# Tuning a helical minibinder against a peroxiredoxin

An aspartate on a short helix is the landmark of this site, a negative charge sitting next to a proline, an isoleucine and a valine. The target is a peroxiredoxin from the Terrabacteria group, possibly one domain of it, and the binder is a 90-residue helical miniprotein. Structures and binding changes alike are computed from predicted interfaces, not measured.

Target sequence: MTGKAVISLTTGLEDPERVTVAFLVAVGAAEEGRPTLMFLTKEAVRLVVPGTATGTACTGCPPLETLMKRYRAAGGTYLACPICVDAKGLDGTGFIDGAEVGGTVPMWRWIGDEGATTFSY

Starting binder: SNEEEEEELEEEIMEQLESFMRFLMGIFEEYAQEGDSEQVMRFIRRKIRRFMERVARRGVSPKLRRKVERILRRFMRELMREMMAEKKKS

Predicted starting complex, target first:
């Protein structure tokens, strides 16, 4: 029985290395068979807009788009905080597969009584 | 054909509408307990107005536009009902 993981990511492509590390952790959790959720706030909500990750590959880093494909293929999902989505001029229409708008209420509901191992970036 | 193109556009608009309503519900959930229900609903009405402007710019048929408007009005009534229920709990 493999416990849940939540990766809280508040950083966007202003720091692509941090985002890449967050996705390496998320991919690792999901590929191990854990139910895995990325909770996106601040600039990170932009990551689920189609095309945003395209071409991101900092020196010595795997391509972000490849990590995101692996994450989704392993069953990973996203919640993008609605307040932050609004603050960035977005409204959730057209987000990538596996991404939904949702704040702390659905996040805690997803965590449930079982709990989750959490990481923050 | 025009019929296939209209069906594809309607499917796209309905998917966008569903995503947009989830966004509005998310806003409502995060703000509903902060107290000023009038401000939250005014904000939501503004977002709906802007969404409808985008729909109109896509060249949707008047029938589809009215369908979207009816769905959003029903959604707003449901949010108001939930807001009233939350006030009675406090």
């Amino acid at each position: 029985m493999t416990g849940k993981a939540v990766i809280s990511l508040t950083t966007g492509l202003e720091d692509p290395e941090r985002v890449t590390v967050a996705f390496l952790v998320a991919v690792g959790a999901a590929e191990e068979g854990r139910p895995t959720l990325m909770f996106l706030t601040k600039e990170a909500v932009r990551l689920v807009v189609p095309g945003t990750a395209t071409g991101t590959a900092c020196t010595g880093c795997p391509p972000l788009e490849t990590l995101m494909k692996r994450y989704r293929a392993a069953g990973g999902t996203y919640l993008a905080c609605p307040i932050c989505v609004d603050a960035k001029g977005l409204d959730g229409t057209g987000f990538i597969d596996g991404a939904e708008v949702g704040g702390t209420v659905p996040m805690w509901r997803w965590i449930g009584d079982e709990g989750a191992t959490t990481f923050s970036y | 054909s025009n019929e296939e193109e209209e069906e594809e556009l309607e499917e796209e608009i309905m998917e966008q509408l569903e995503s947009f309503m989830r966004f509005l519900m998310g806003i409502f959930e995060e703000y509903a307990q902060e107290g000023d229900s009038e401000q939250v609903m005014r904000f939501i009405r503004r977002k709906i107005r802007r969404f409808m402007e985008r729909v109109a710019r896509r060249g949707v048929s008047p029938k589809l536009r009215r369908k979207v408007e009816r769905i959003l009005r029903r959604f707003m009534r449901e949010l108001m009902r939930e807001m009233m229920a939350e006030k009675k709990k406090s």

On the target, P82, I83, V85 and D86 are helical, G89 through T93 lie in a loop, and E100 and V101 sit on a strand. Every swap is made in the binder, and each mutant is built from and compared with the working design, meaning the best one so far.

## 1. Positions 33 and 47

The swaps are Q to E at position 33 and K to N at position 47. Q33, on helix 1, has no regular partner, while K47, on helix 2, forms a salt bridge with target D86. Versus the working design, this mutant is predicted to bind about equally well, so it is not kept.

E33 stays out of the interface, and N47 hydrogen-bonds to D86. Binder F23 and E30 also pick up target P82. A neutral donor seems an adequate substitute for the charge here.

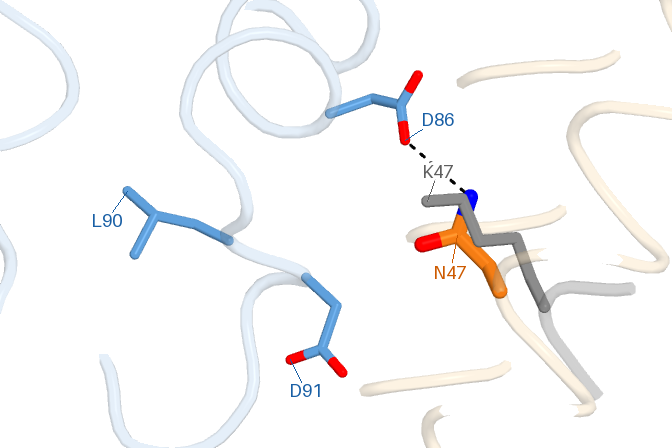
K to N at position 47 near target D86, L90 and D91, with the old side chain gray, the new one orange and target residues blue. Throughout, dashed lines are the polar contacts of just the one model drawn; the discussion ignores those that don't recur across predictions.

## 2. Positions 23 and 47

This mutant has F to M at position 23 and K to A at position 47. F23, on helix 1, rests against target V85, D86, D91 and V101, and K47 pairs with D86. Per the model, binding moves sharply downward, and the mutant is dropped.

No reliable complex emerges. Replacing a flat ring with a flexible chain could be responsible, as could removing a polar partner of D86.

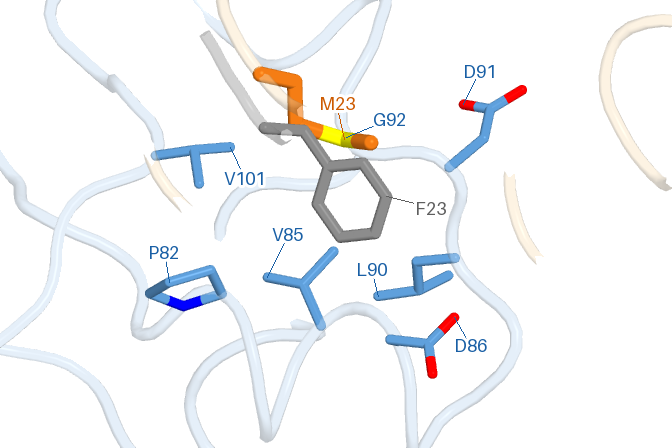
F to M at position 23, with target V85, D86, D91 and V101.

## 3. Positions 20 and 47

Here we have F to Y at position 20 and K to L at position 47. F20, on helix 1, leans on target D91, and K47 bridges to D86. Predicted affinity declines steeply, so neither swap stays.

The model cannot place the binder with confidence. Leucine offers the D86 carboxylate no hydrogen bond, though the tyrosine's added hydroxyl may also be a problem.

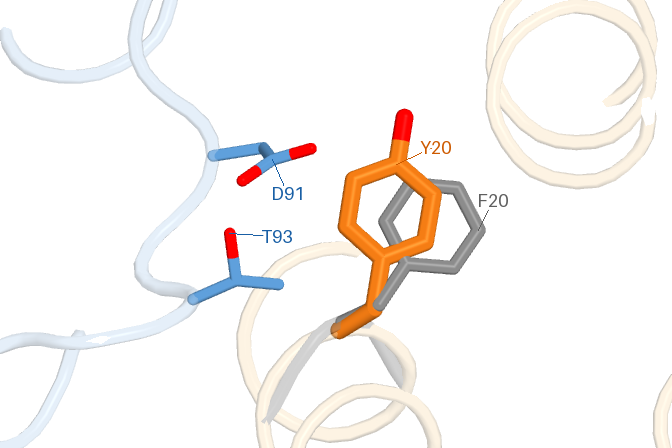
F to Y at position 20, overlaid on the earlier design's pose, with target D91 and T93.

## 4. Position 19

The swap is S to T at position 19, where the helix 1 serine touches target T93. This mutant is expected to bind worse than the working design and is set aside.

T19 reaches target G92 as well as T93, so extra contact is no guarantee of a gain. Its branched side chain may crowd the loop or sit less comfortably in a helix.

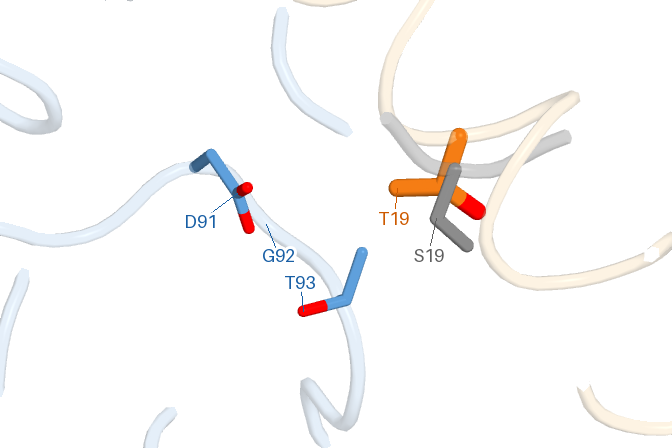
S to T at position 19, facing target D91, G92 and T93.

## 5. Positions 16 and 23

Both swaps are on helix 1: Q to K at position 16 and F to E at position 23. Q16 meets target T93, and F23 covers the patch around V85. Modelled binding shifts far downward, and the pair is discarded.

The docking becomes uncertain. A glutamate beside target D86 and D91 should be repelled, although K16 cannot be cleared.

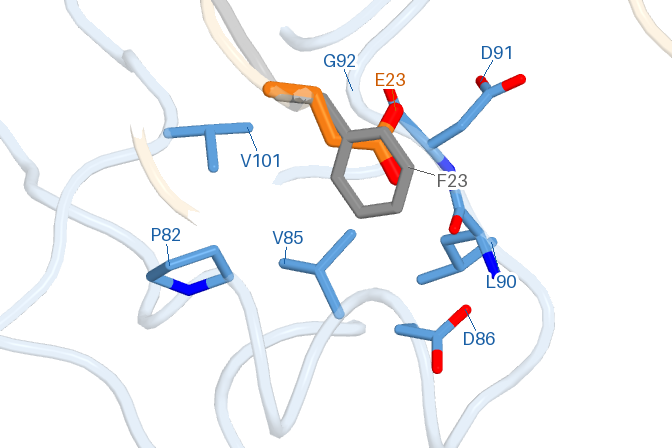
F to E at position 23, overlaid on the earlier design's pose, with target V85, D86, D91 and V101.

## 6. Positions 22 and 23

Next come R to K at position 22 and F to Y at position 23. R22 forms a salt bridge from helix 1 to target E100, beside the F23 patch. Computed affinity declines heavily, so the working design stands.

Both swaps look conservative, yet no trustworthy arrangement results. Lysine may fall short of E100, or the tyrosine hydroxyl may have no room.

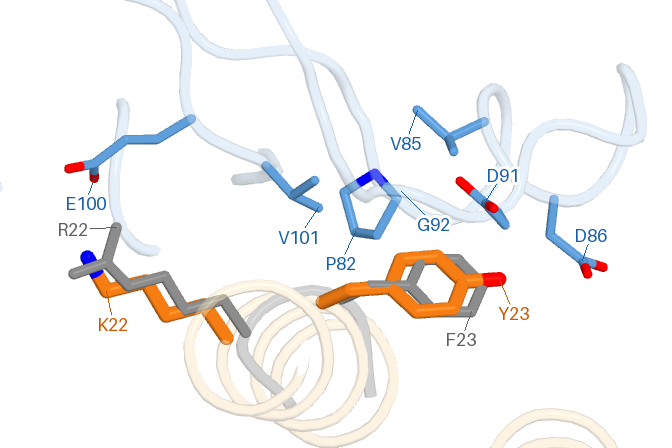
R to K at position 22 and F to Y at position 23, with target V85, D86, E100 and V101.

## 7. Positions 23 and 31

This one combines F to H at position 23 with Y to M at position 31. F23 lies over target V85 and V101, while Y31, farther along helix 1, has no consistent contact. The mutant is predicted to bind far worse and is dropped.

Its placement is unreliable. Histidine is smaller and more polar than phenylalanine, which probably suits those valines poorly, but M31 may contribute.

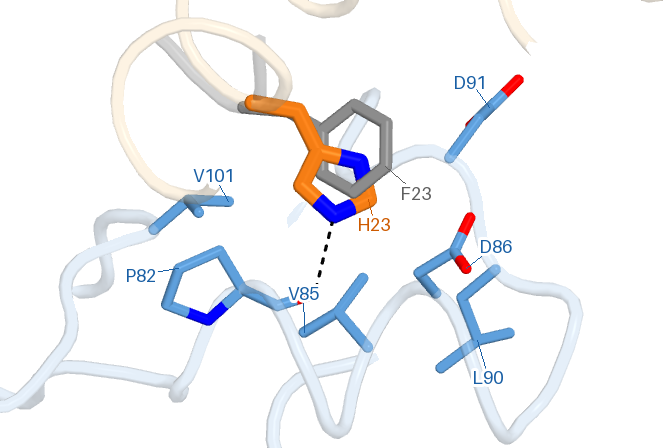
F to H at position 23, with target P82, V85, D86 and V101.

## 8. Positions 30 and 54

The swaps are E to N at position 30 and R to F at position 54. E30, on helix 1, touches target I83 and G103 and hydrogen-bonds to T104. R54, on helix 2, pairs with target D91. In the model, binding moves a long way down, and neither is retained.

There is no dependable interface to inspect. Taking a positive partner from D91 is a plausible cause, inseparable here from the change at 30.

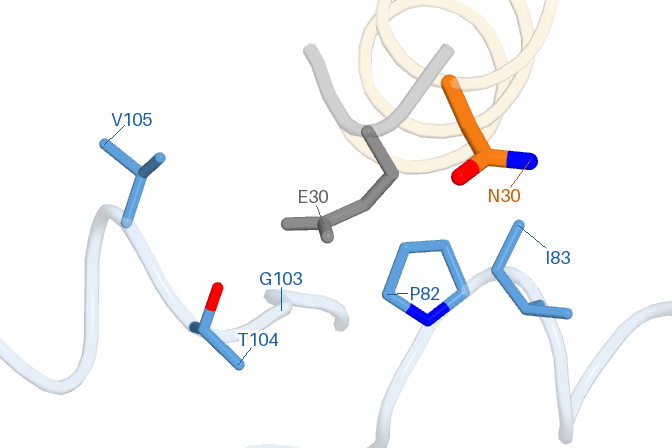
E to N at position 30, with target I83, G103 and T104.

## 9. Position 64

L to V at position 64 alters a helix 3 residue with no lasting target contact. Predicted affinity holds roughly steady, and the leucine stays.

V64 is also clear of the target, which likely explains the indifference.

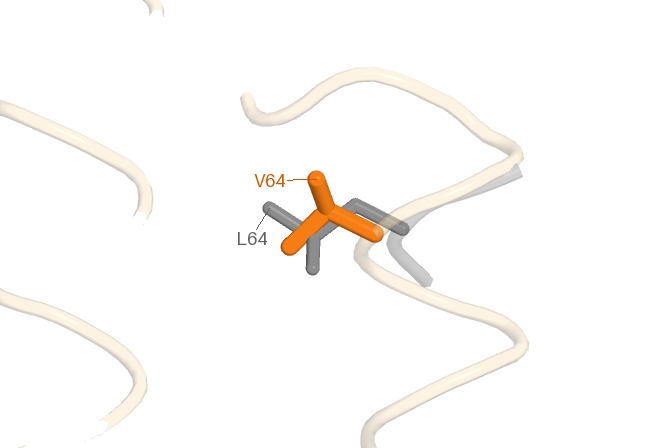
L to V at position 64, with no target residue close enough to draw.

## 10. Positions 27 and 47

This mutant pairs I to L at position 27 with K to N at position 47. I27, on helix 1, touches target P82, and K47 bridges to D86. It is predicted to bind better and becomes the working design.

L27 spreads across target P82, I83 and D86, and N47 hydrogen-bonds to D86. Binder R46 gains a salt bridge to that aspartate as F43 eases away, and binder F23 and E30 reach P82. Because N47 brings no predicted gain in mutant 1, leucine's fit against the target helix is the likelier cause, though it is never tested alone.

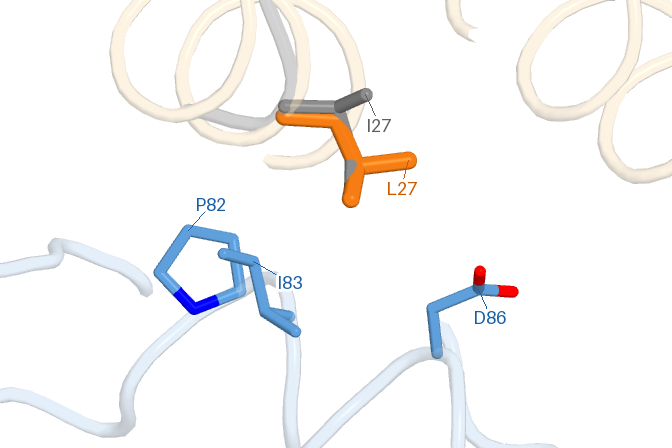
I to L at position 27, with target P82, I83 and D86.

## 11. Position 50

R to F at position 50 replaces a helix 2 arginine that only grazes target G89. Computed binding moves steeply downward, so R50 stays.

The binder no longer docks convincingly, which so faint a contact does not explain. Positive charge near this acidic site may matter even without a salt bridge.

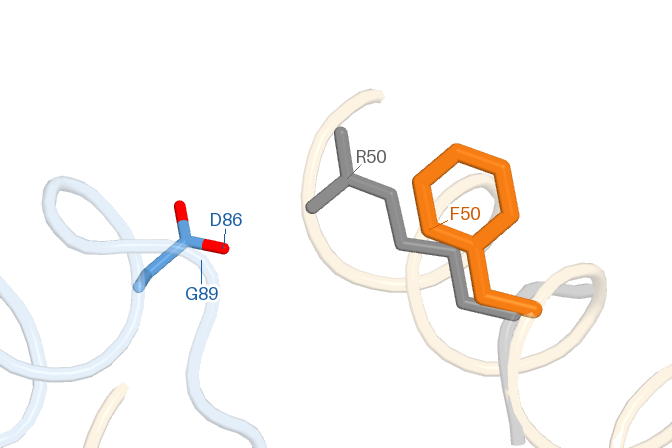
R to F at position 50, near target D86 and G89.

## 12. Position 43

The swap is F to K at position 43, on helix 2, where the ring now just brushes target D86. Predicted affinity improves, and this becomes the working design.

K43 forms a salt bridge with D86, while binder F23 loses touch with target P82. The lysine earns the credit, probably because its charge complements a carboxylate better than a nonpolar ring can.

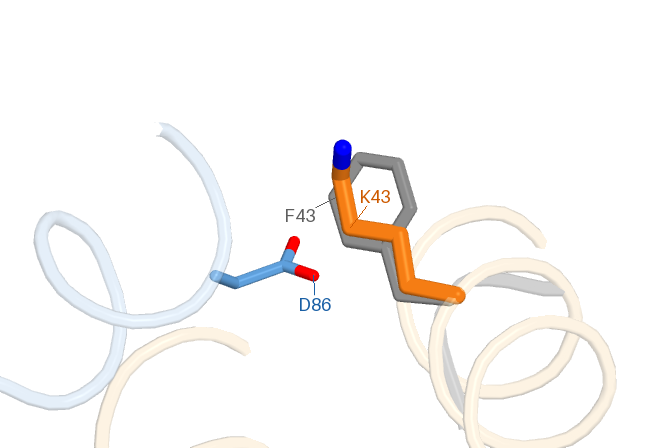
F to K at position 43, beside target D86.

## 13. Position 7

E to A at position 7 changes an early helix 1 residue that does not engage the target. The mutant is expected to bind about as well as the working design, which is unchanged.

A7 finds no partner either, so this charge appears dispensable.

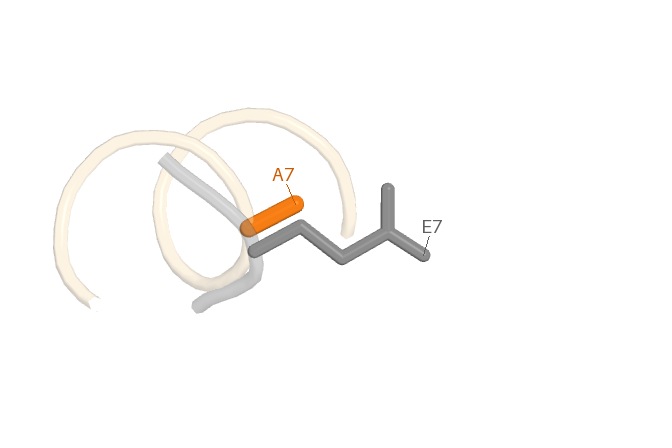
E to A at position 7, with no target residue in drawing range.

## 14. Positions 3 and 65

The swaps are E to P at position 3, on helix 1, and R to Q at position 65, on helix 3. Neither original residue holds a target contact. Modelled binding moves neither up nor down to speak of, and they are not kept.

Both replacements remain off the interface. Proline is probably tolerated because it falls at the start of the helix.

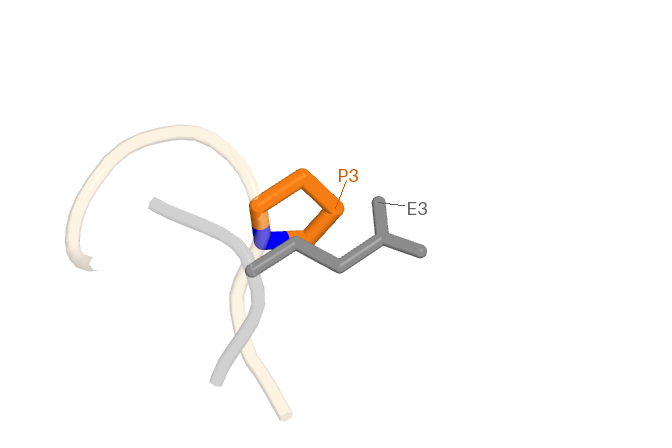
E to P at position 3, with no target residue near enough to show.

## 15. Positions 29 and 31

Helix 1 gets E to W at position 29 and Y to W at position 31. E29 touches target V105, and Y31 now rests on I83. Computed affinity declines, and the mutant is dropped.

W29 makes no stable contact, W31 merely skims I83, and binder E30 loses a hydrogen bond to target T104. The larger rings apparently fail to settle against this edge.

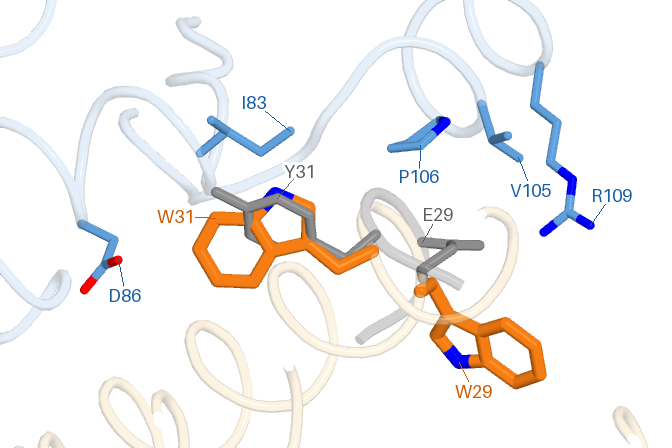
E to W at position 29 and Y to W at position 31, with target I83, V105 and P106.

## 16. Positions 20 and 26

Here the swaps are F to M at position 20 and G to L at position 26. F20 lies against target D91, and G26, also on helix 1, makes glancing contact with P82. The mutant is predicted to bind much worse and is discarded.

The model finds no convincing fit. Leucine may overfill the space by P82, or the D91 loop may need the ring.

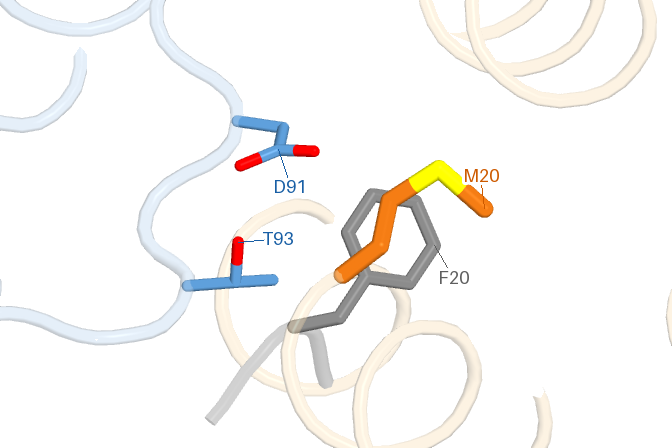
F to M at position 20, with target D91 and T93.

## 17. Positions 26 and 30

This mutant has G to A at position 26 and E to S at position 30. G26 hardly reaches target P82. E30 touches target P82, I83 and G103 and hydrogen-bonds to T104 and the V105 backbone. Per the model, binding moves upward, making this the working design.

A26 nestles against target P82 and V101, while S30 keeps only I83. Binder F51 gains target T93 as S19 slips from it. Alanine may fill a small gap and steady the helix, and serine removes a negative charge near an acidic surface. Either or both could outweigh the lost hydrogen bonds.

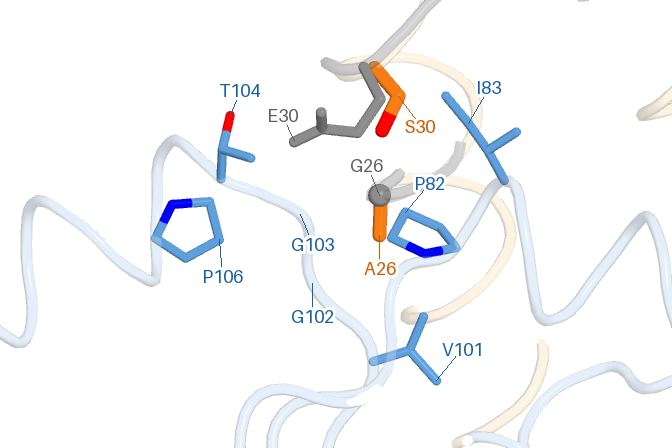
G to A at position 26 and E to S at position 30, with target P82, I83, V101 and T104.

## 18. Position 31

Y to A at position 31 removes the ring lying on target I83. Predicted affinity stays about level, and Y31 is retained.

A31 loses that contact, and binder K43 and F51 let go of target D86 and T93. The contacts do not explain why these losses cost so little.

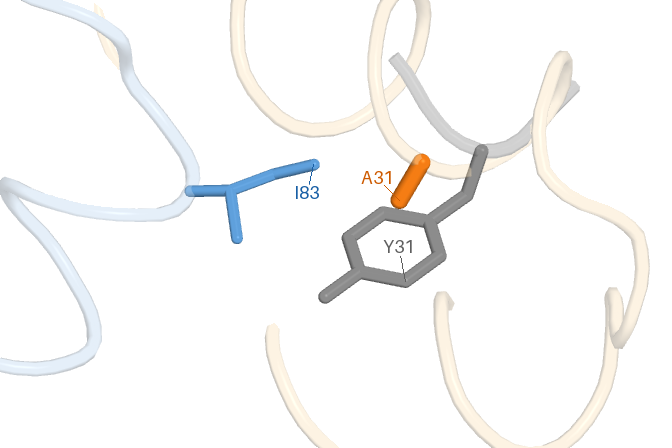
Y to A at position 31, next to target I83.

## 19. Position 19

S to A at position 19 changes a residue now only in faint contact with target D91, G92 and T93. The mutant is expected to bind about equally well and is not adopted.

A19 sits just as lightly on the loop. The hydroxyl seems unnecessary, and given the earlier threonine result, size or branching may matter more.

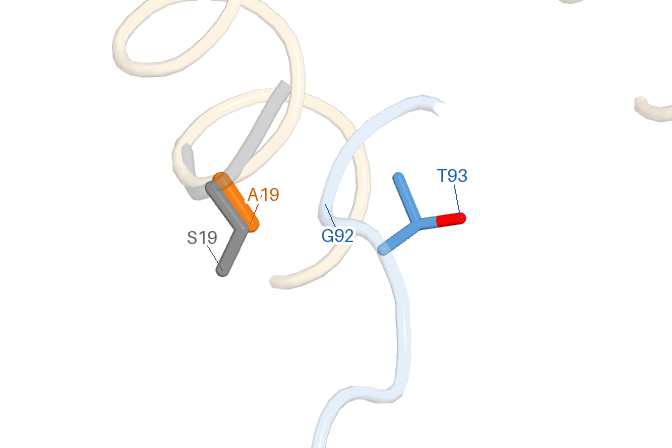
S to A at position 19, facing target G92 and T93.

## What this target wants

The best design is mutant 17, carrying A26, L27, S30, K43 and N47. It has a confidently modelled interface and is predicted to bind far better than the start.

Final binder: SNEEEEEELEEEIMEQLESFMRFLMALFESYAQEGDSEQVMRKIRRNIRRFMERVARRGVSPKLRRKVERILRRFMRELMREMMAEKKKS

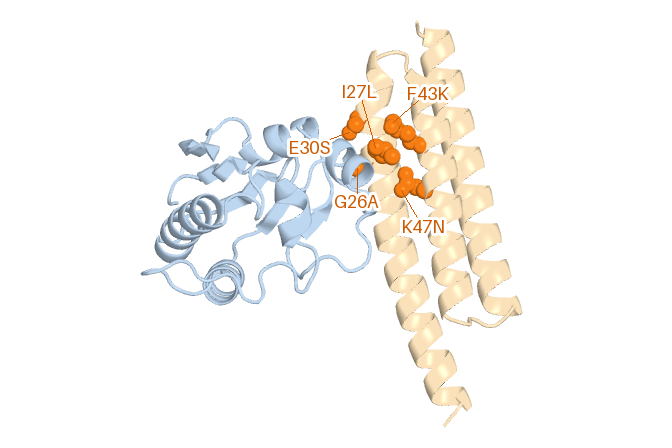
The final complex, with the target pale blue, the binder pale orange and side chains that differ from the start as orange spheres.

The predictions favor a closely fitted nonpolar face on binder helix 1: F20 against target D91, F23 over V85, D86 and D91, a small A26 by P82 and V101, and L27 along the target helix. Every mutant replacing either phenylalanine fares far worse in the model, though each carries a second swap. At the edges, Q16 and F51 meet target T93, and S30 and Y31 meet I83, although the tyrosine looks optional.

Around that face, they favor positive charges and hydrogen-bond donors for the target's acids: binder K43, R46 and N47 for D86, R54 for D91, and R22 for E100, with R50 kept nearby. They weigh against phenylalanine at binder position 50 and threonine at 19. Less certainly, since the swaps come in pairs, they also discourage nonpolar residues at 47 or 54, leucine at 26, and tryptophans at 29 and 31.